Interviewer: The target is the transcriptional repressor DicA from Eubacteriales: MVVDTFKLGNRLRELRENIHATQQELAEALEVSHSYYSRLEEGRRGMTLKTLYRLVDYYDTDANTILDIPKKEERKRGR

The starting antibody Fv, numbered sequentially along each chain, is: VH: EVQLQQSGTVLARPGASVKMSCEASGYDYRFYAIHWVKQRPGQGLEWIGAIDTYKGRASYIQKFKGKAKLTAVTSTTSVYMELSSLTNEDSAVYYCTLFAFDQYSSYWGQGTLVTVSA VL: EIVLTQSPVTLSVTPGDSVSLSCRASRDVDNYLHWFQQTSHESPRLLIKYASTLASGIPSRFSGSGSGTDFTLSINSVETEDFGMYFCQQSSFGTLTFGGGTKLEIK

The two are predicted to dock like this:
Amino acid sequence: MVVDTFKLGNRLRELRENIHATQQELAEALEVSHSYYSRLEEGRRGMTLKTLYRLVDYYDTDANTILDIPKKEERKRGR
Amino acid sequence: EVQLQQSGTVLARPGASVKMSCEASGYDYRFYAIHWVKQRPGQGLEWIGAIDTYKGRASYIQKFKGKAKLTAVTSTTSVYMELSSLTNEDSAVYYCTLFAFDQYSSYWGQGTLVTVSA
Amino acid sequence: EIVLTQSPVTLSVTPGDSVSLSCRASRDVDNYLHWFQQTSHESPRLLIKYASTLASGIPSRFSGSGSGTDFTLSINSVETEDFGMYFCQQSSFGTLTFGGGTKLEIK
Repeated sequence: MVVDTFKLGNRLRELRENIHATQQELAEALEVSHSYYSRLEEGRRGMTLKTLYRLVDYYDTDANTILDIPKKEERKRGR
Repeated sequence: EVQLQQSGTVLARPGASVKMSCEASGYDYRFYAIHWVKQRPGQGLEWIGAIDTYKGRASYIQKFKGKAKLTAVTSTTSVYMELSSLTNEDSAVYYCTLFAFDQYSSYWGQGTLVTVSA
Repeated sequence: EIVLTQSPVTLSVTPGDSVSLSCRASRDVDNYLHWFQQTSHESPRLLIKYASTLASGIPSRFSGSGSGTDFTLSINSVETEDFGMYFCQQSSFGTLTFGGGTKLEIK
């Protein structure tokens, strides 16, 4: 499986905009610069495992939700 | 299915306050904020603000700071908007809405009509 | 604060015509621009997210393009259910702003 940083970046943007949070709020929660976070959403920078763990904590969810990789049963339903 | 049910029509006098409700269901409130939008008769849409009931965060466009107040019962899908110091310019339909960009969708309540008259 | 200017204000067409609606932002909003439709006296619905991605259930005759400050909504072969109001909305900078709208009406 090849990591698509643009697809991942779009996913991060949608998660953030769904709750009407700013990029600055996300950057502060992830303890990174605004510029670093902005580049994650643009797909210009790959996500680290540390960042993934912090996103899981920030959104109070699981890695599948952050990465937009549905569980095997959910993938059969056509998500 | 996502549903947004709004409280009924309000008739009010200038200078009064009104509080309206939006009962949202069928979604995980952890992942979606509720937005409020004003539409005066025959006019366009104006964004008022949004509330994230899970993180306890509300935000407003500058024009509506001090005019509108968004509140909710903690960790619920019940959201309220209070408009204060009403004038004729506050006469409008007010929508609550949820933008679900990850679902390629938006969900809107039916609107609450507020009429302010002397 | 970001101003979105939509043009034309009113567009009169016959079903079957193809049309383009313009939205211009006063500041660069990247692709954080969305389009909504409001027909009759109903609530608005999402047509296009992030400049060019169709919303769920929206027919392929709708398309969007642009980035930065200049955006276009295109309707290929207008159908009778398409008449109504069209609004652009930006989601940059921590606030949302709508354009003034374009009314699509039958000639």

Designer: All structures and outcomes here are computed rather than measured, with each sequence change judged from a prediction of the complex.

Interviewer: With H: and L: marking the antibody's heavy and light chains, and target residues unprefixed, what does H:Asp102Phe in CDR-H3 do?

Designer: Predicted binding is far weaker. The aspartate forms a salt bridge with Arg11 and a hydrogen bond to Asn18. A phenylalanine side chain can do neither, which probably explains why no reliable complex emerges.

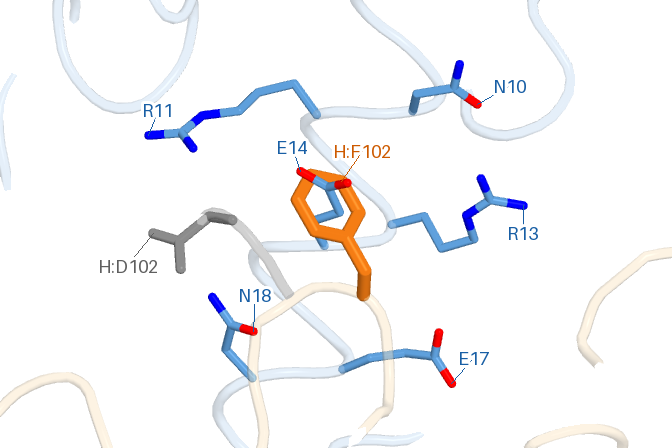
H:Asp102Phe is overlaid on the earlier pose near Arg11 and Asn18, with old side chains gray, new ones orange and target residues blue. Here and below, any dashes link polar atoms that lie close in one sampled model; some don't hold up in repeat predictions, and the text doesn't count them.

Interviewer: What about H:Lys55Ser in CDR-H2?

Designer: It underperforms badly in silico. The lysine lies against Tyr58 and hydrogen-bonds to its backbone. Serine is presumably too short to do the same, though this candidate's placement is too uncertain to inspect.

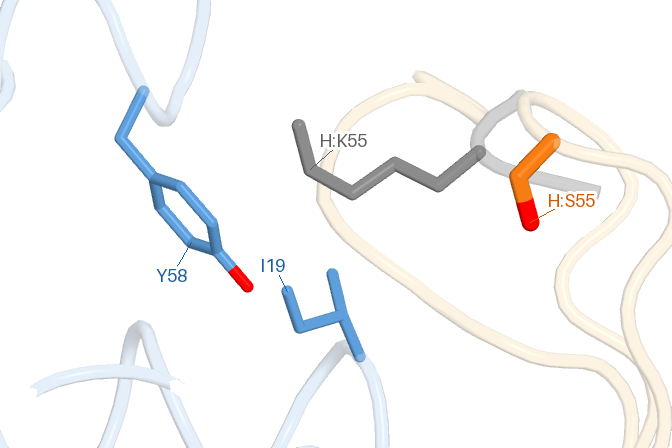
H:Lys55Ser is overlaid on the earlier pose beside Ile19 and Tyr58.

Interviewer: How does H:Asp52Asn/H:Phe101Val, in CDR-H2 and CDR-H3, fare?

Designer: Predicted affinity is much higher, making this the best design so far. H:Asn52 packs against Ile19, which the aspartate only grazes, and a neutral amide may suit that hydrophobic neighbor better. H:Val101 keeps the phenylalanine's packing on Glu14 and Glu17 and its backbone hydrogen bond to Asn18. H:Asp102 gains contact with Glu14, while H:Arg57 lets go of Ile19, His20 and Ala21. Both substitutions carry forward, and the credit can't be divided.

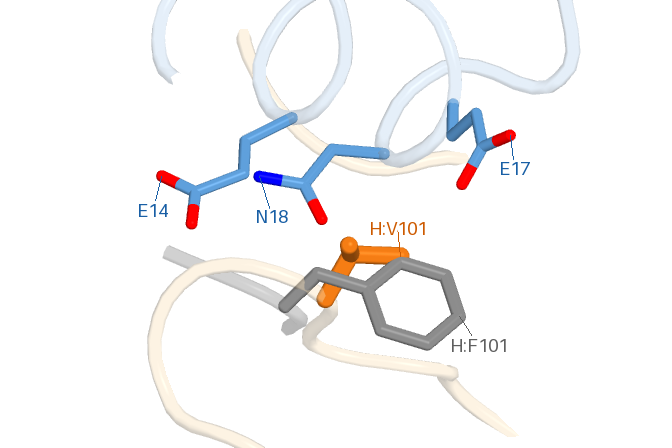
H:Phe101Val is shown with Glu14, Glu17 and Asn18.

Interviewer: And H:Phe99Lys/H:Ala100Phe, both in CDR-H3?

Designer: Predicted binding drops sharply, and the complex is no longer placed with confidence. The original residues only brush Asn18, so lost contacts explain little. The added charge or bulk may distort the loop.

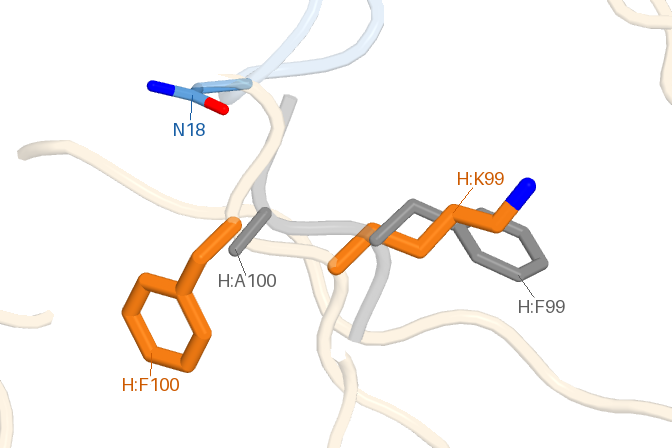
H:Phe99Lys/H:Ala100Phe is shown near Asn18.

Interviewer: What happens with H:Ala50Leu in CDR-H2?

Designer: Predicted affinity is far lower. The alanine's small methyl group sits against His20. There is no dependable pose for the leucine, but I infer that it takes up room the histidine needs.

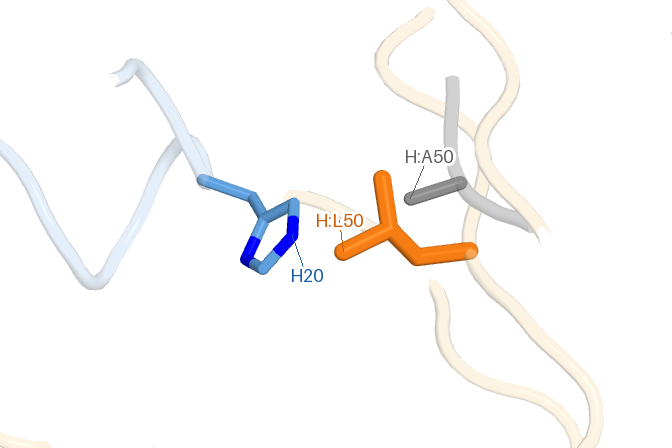
H:Ala50Leu is shown beside His20.

Interviewer: On the light chain, what does L:Tyr50Asn in CDR-L2 do?

Designer: Predicted binding is about the same. The tyrosine rests on Arg13 and hydrogen-bonds to Glu17, whereas asparagine makes no lasting contact. Those interactions appear dispensable here, but with no gain, the tyrosine stays.

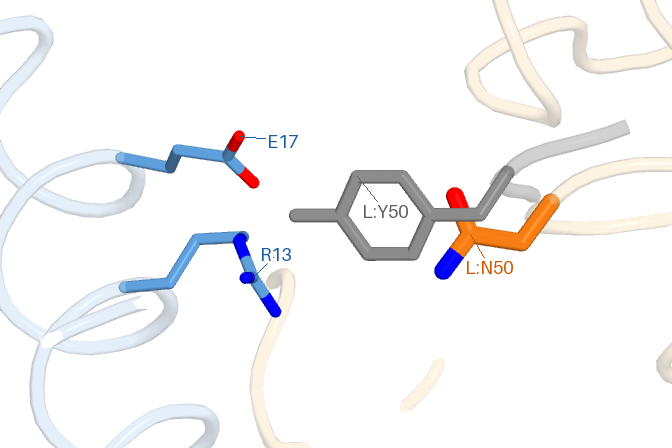
L:Tyr50Asn is shown with Arg13 and Glu17.

Interviewer: How about H:Ala58Thr/H:Val101Thr, in CDR-H2 and CDR-H3?

Designer: It performs on a par with the best design so far in silico, and isn't kept. Neither residue at H:58 engages the target. H:Thr101, similar to valine in shape but polar, replaces packing on Glu14 and Glu17 with hydrogen bonding to Glu14 and Asn18. Elsewhere, L:Asn31 gains a hydrogen bond to Arg13 and L:Leu96 leaves His20. The exchanges seem to balance.

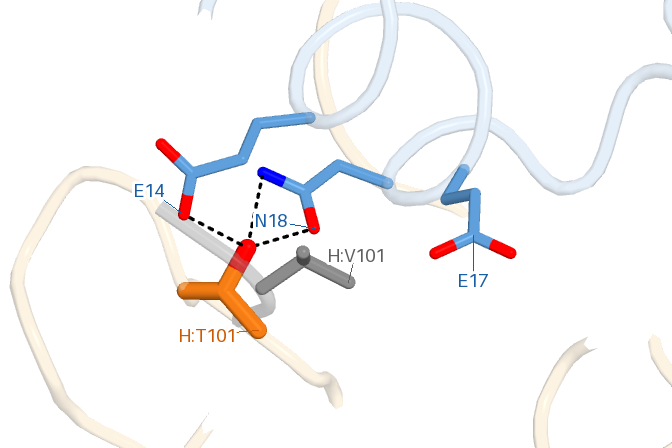
H:Val101Thr is shown with Glu14, Glu17 and Asn18.

Interviewer: What comes of H:Ser59Lys/H:Phe99Trp, in the same two loops?

Designer: Predicted affinity is lower. Where serine hardly reaches His20, lysine hydrogen-bonds to its backbone and forms a salt bridge with Glu25. Tryptophan, like phenylalanine, only skims Asn18. L:Tyr50 loses its bond to Glu17, but L:Lys49 gains a salt bridge with Glu14, so the contacts don't explain the decline.

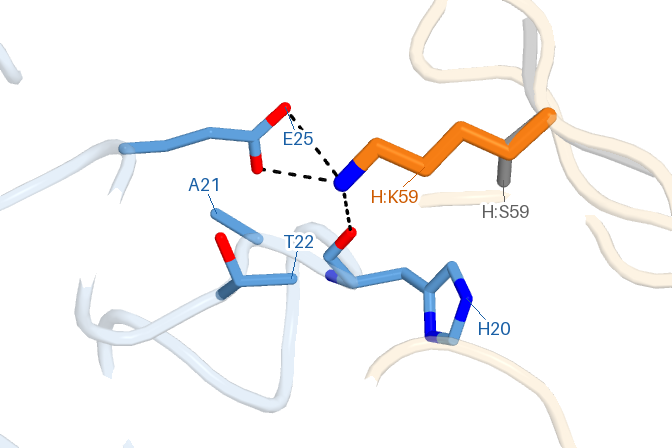
H:Ser59Lys is shown with His20, Ala21, Thr22 and Glu25.

Interviewer: What if H:Lys55Ser comes with a partner, as H:Lys55Ser/H:Val101Ile?

Designer: The candidate underperforms in silico. Isoleucine preserves valine's contacts with Glu14, Glu17 and Asn18, and H:Asp102 picks up a salt bridge with Arg11, but serine gives up the hold on Tyr58. Since H:Lys55Ser also hurts alone, it is the likelier cause.

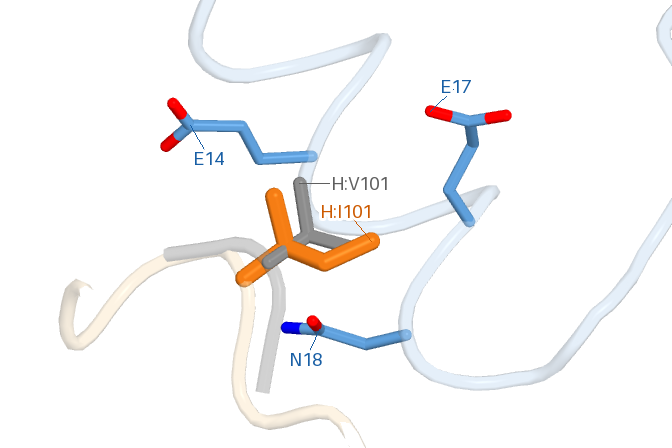
H:Val101Ile is shown with Glu14, Glu17 and Asn18.

Interviewer: And H:Ala100Gly/L:Ser91Lys, in CDR-H3 and CDR-L3?

Designer: Predicted binding is much weaker, with no trustworthy pose. The alanine has only marginal contact with Asn18, as does the serine with Glu17. Glycine may loosen the loop, or lysine may be too long to fit despite the acid nearby. The two can't be separated.

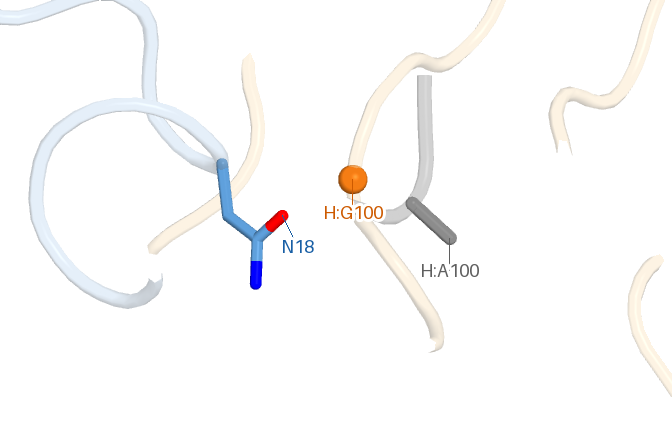
H:Ala100Gly is overlaid on the earlier pose near Asn18.

Interviewer: What does H:Phe31Leu/L:Tyr50Trp, in CDR-H1 and CDR-L2, give?

Designer: It outperforms the best design so far in silico and replaces it. H:Leu31 packs on Tyr59 and Thr61, where phenylalanine meets Thr61 and Thr65. L:Trp50 stays on Arg13 and trades the hydrogen bond to Glu17 for packing, while H:Asp102 forms the Arg11 salt bridge. Leucine's fit or tryptophan's broader ring could be responsible, and both carry forward.

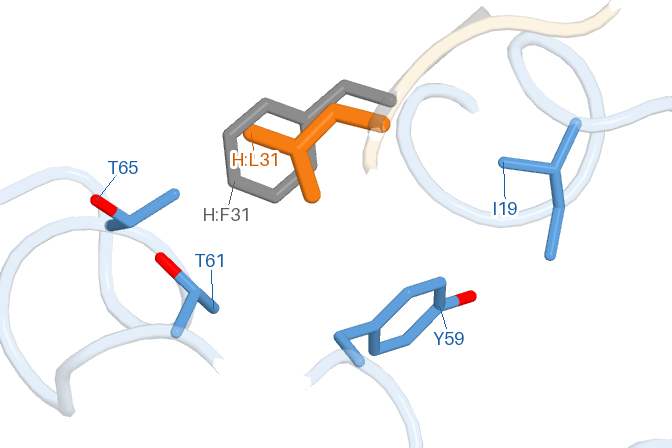
H:Phe31Leu is shown with Ile19, Tyr59, Thr61 and Thr65.

Interviewer: From there, what about H:Leu31Asp/H:Tyr54Arg, in CDR-H1 and CDR-H2?

Designer: Predicted affinity falls steeply. The substitutions remove the leucine that rests on Tyr59 and Thr61, and the tyrosine that packs against and hydrogen-bonds to Asp60. No convincing pose remains. Arginine could in principle pair with Asp60, but aspartate probably suits the leucine's packing site poorly.

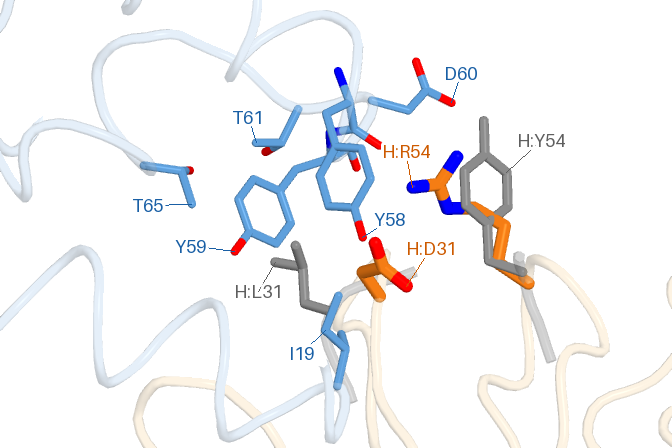
H:Leu31Asp/H:Tyr54Arg is overlaid on the earlier pose near Tyr59, Asp60 and Thr61.

Interviewer: How does H:Arg57Glu/H:Val101Ser, in CDR-H2 and CDR-H3, compare?

Designer: Predicted binding is weaker. Reversing the charge at H:57 removes a salt bridge with Glu25, and the glutamate finds no partner. H:Ser101 keeps the Glu14 packing and the backbone bond to Asn18, but hydrogen-bonds to Glu17 instead of packing there. Repulsion from Glu25 or serine's smaller surface might account for the loss.

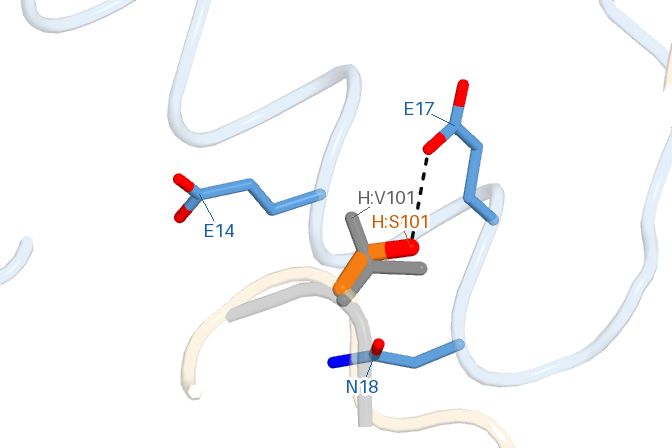
H:Val101Ser is shown with Glu14, Glu17 and Asn18.

Interviewer: And H:Arg30Gly/H:Leu31Phe, side by side in CDR-H1?

Designer: This one underperforms by a wide margin in silico. H:Arg30 grips Asp60 through packing, a salt bridge and a hydrogen bond to its backbone, all absent with glycine. The restored phenylalanine misses Tyr59 and Thr61 and just grazes Ile19. H:Tyr54 also loses its hydrogen bond to Asp60, and H:Lys55 detaches from Tyr58. Since earlier designs hold this patch with phenylalanine, I suspect the missing arginine more.

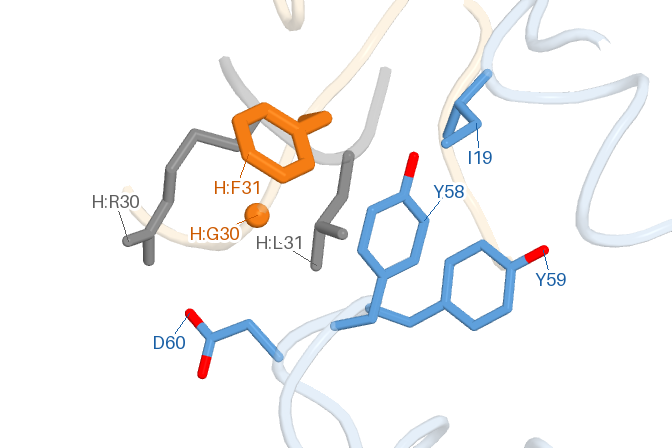
H:Arg30Gly/H:Leu31Phe is shown near Ile19, Tyr58, Tyr59 and Asp60, with the earlier binder overlaid on the new pose.

Interviewer: What is the result of H:Tyr32Met/H:Arg57Gln, in CDR-H1 and CDR-H2?

Designer: Predicted affinity is much lower, and the binding mode becomes uncertain. The tyrosine's ring packs on Asn18, which flexible methionine may not reproduce, and neutral glutamine cannot keep arginine's salt bridge with Glu25. Either could matter.

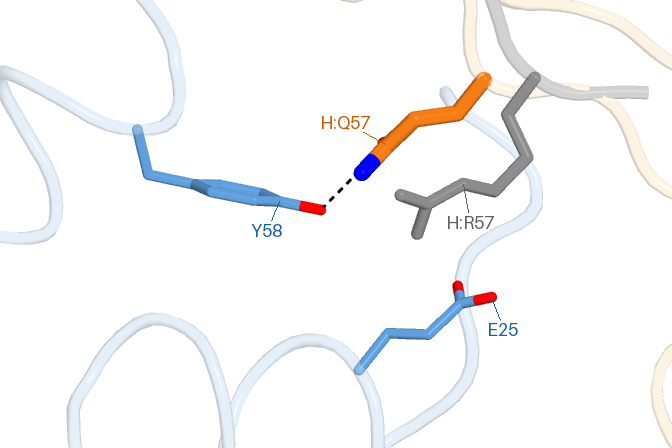
H:Arg57Gln is shown with Glu25 and Tyr58.

Interviewer: What about H:Tyr104Asn in CDR-H3?

Designer: Predicted binding is stronger, so this becomes the best design so far. The tyrosine scarcely meets Glu14, and asparagine has no stable target contact. Elsewhere, H:Ser59 gains a hydrogen bond to His20 and the H:Asp102 backbone gains one to Asn18, while L:Trp50 loses packing on Glu17. The benefit looks indirect, perhaps because the loop settles better without the ring.

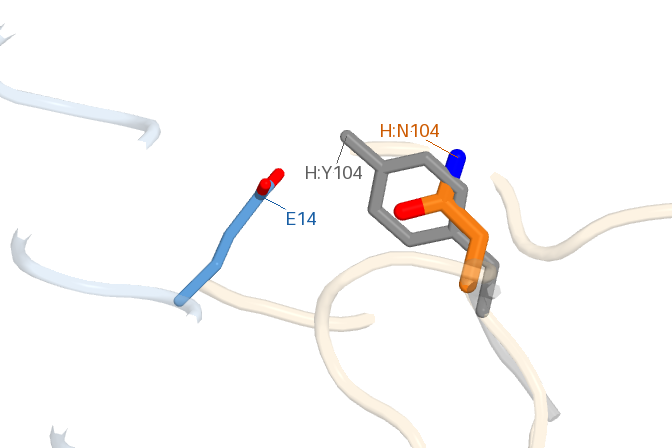
H:Tyr104Asn is shown near Glu14.

Interviewer: And H:Ala33Leu/H:Tyr54Lys, in CDR-H1 and CDR-H2?

Designer: Predicted affinity is far lower. Leucine keeps alanine's backbone bond to Asn18 and its packing on Ile19, and also reaches His20, which loses contact with H:His35 and H:Ala50. Lysine swaps tyrosine's hydrogen bond to Asp60 for a salt bridge, while H:Arg30 loses its own. Each new side chain appears to displace established partners.

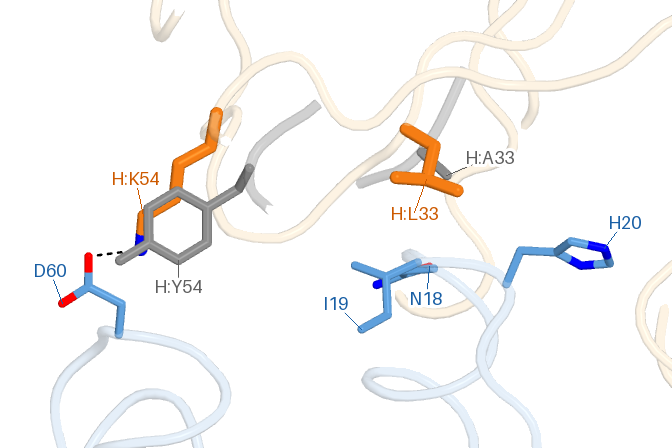
H:Ala33Leu/H:Tyr54Lys is shown with Asn18, Ile19, His20 and Asp60.

Interviewer: Which design is best overall?

Designer: The one carrying H:Phe31Leu/H:Asp52Asn/H:Phe101Val/H:Tyr104Asn/L:Tyr50Trp. Its predicted binding is far stronger than the starting antibody's, and its interface is modelled with confidence.

Its sequence is: VH: EVQLQQSGTVLARPGASVKMSCEASGYDYRLYAIHWVKQRPGQGLEWIGAINTYKGRASYIQKFKGKAKLTAVTSTTSVYMELSSLTNEDSAVYYCTLFAVDQNSSYWGQGTLVTVSA VL: EIVLTQSPVTLSVTPGDSVSLSCRASRDVDNYLHWFQQTSHESPRLLIKWASTLASGIPSRFSGSGSGTDFTLSINSVETEDFGMYFCQQSSFGTLTFGGGTKLEIK

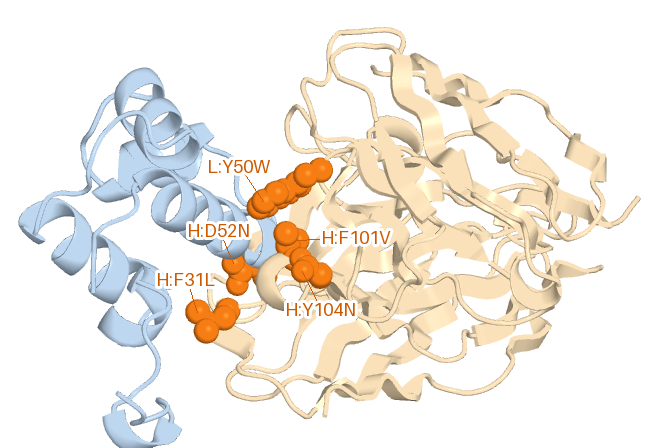
The final complex is shown with the target pale blue, the binder pale orange and side chains that differ from the start as orange spheres.

Interviewer: So what does this target want from a binder?

Designer: Along the helix from Arg11 to Asn18, the predictions favor an acid at H:102 facing Arg11, and a compact branched residue such as valine or threonine at H:101. H:Tyr32 and the backbone of H:Ala33 hold Asn18. Tryptophan at L:50 covers Arg13, though that position seems forgiving.

His20 sits among H:His35, H:Trp47, H:Ala50, H:Ser59 and L:Gly94, and small side chains are favored at H:50 and probably H:33. The stretch from Tyr58 to Thr61 is best served by a long lysine at H:55, arginine at H:30 and tyrosine at H:54 for Asp60, and a hydrophobic leucine at H:31. Neutral asparagine features at H:52 and H:104, although only the latter is assessed alone.

The predictions argue against crowding His20, shortening H:Lys55 or replacing H:Asp102 with a hydrophobic ring. Paired substitutions also counsel caution at H:Arg57, H:Phe99 and H:Ala100. A new salt bridge is no guarantee of higher predicted affinity, particularly when it displaces an existing one.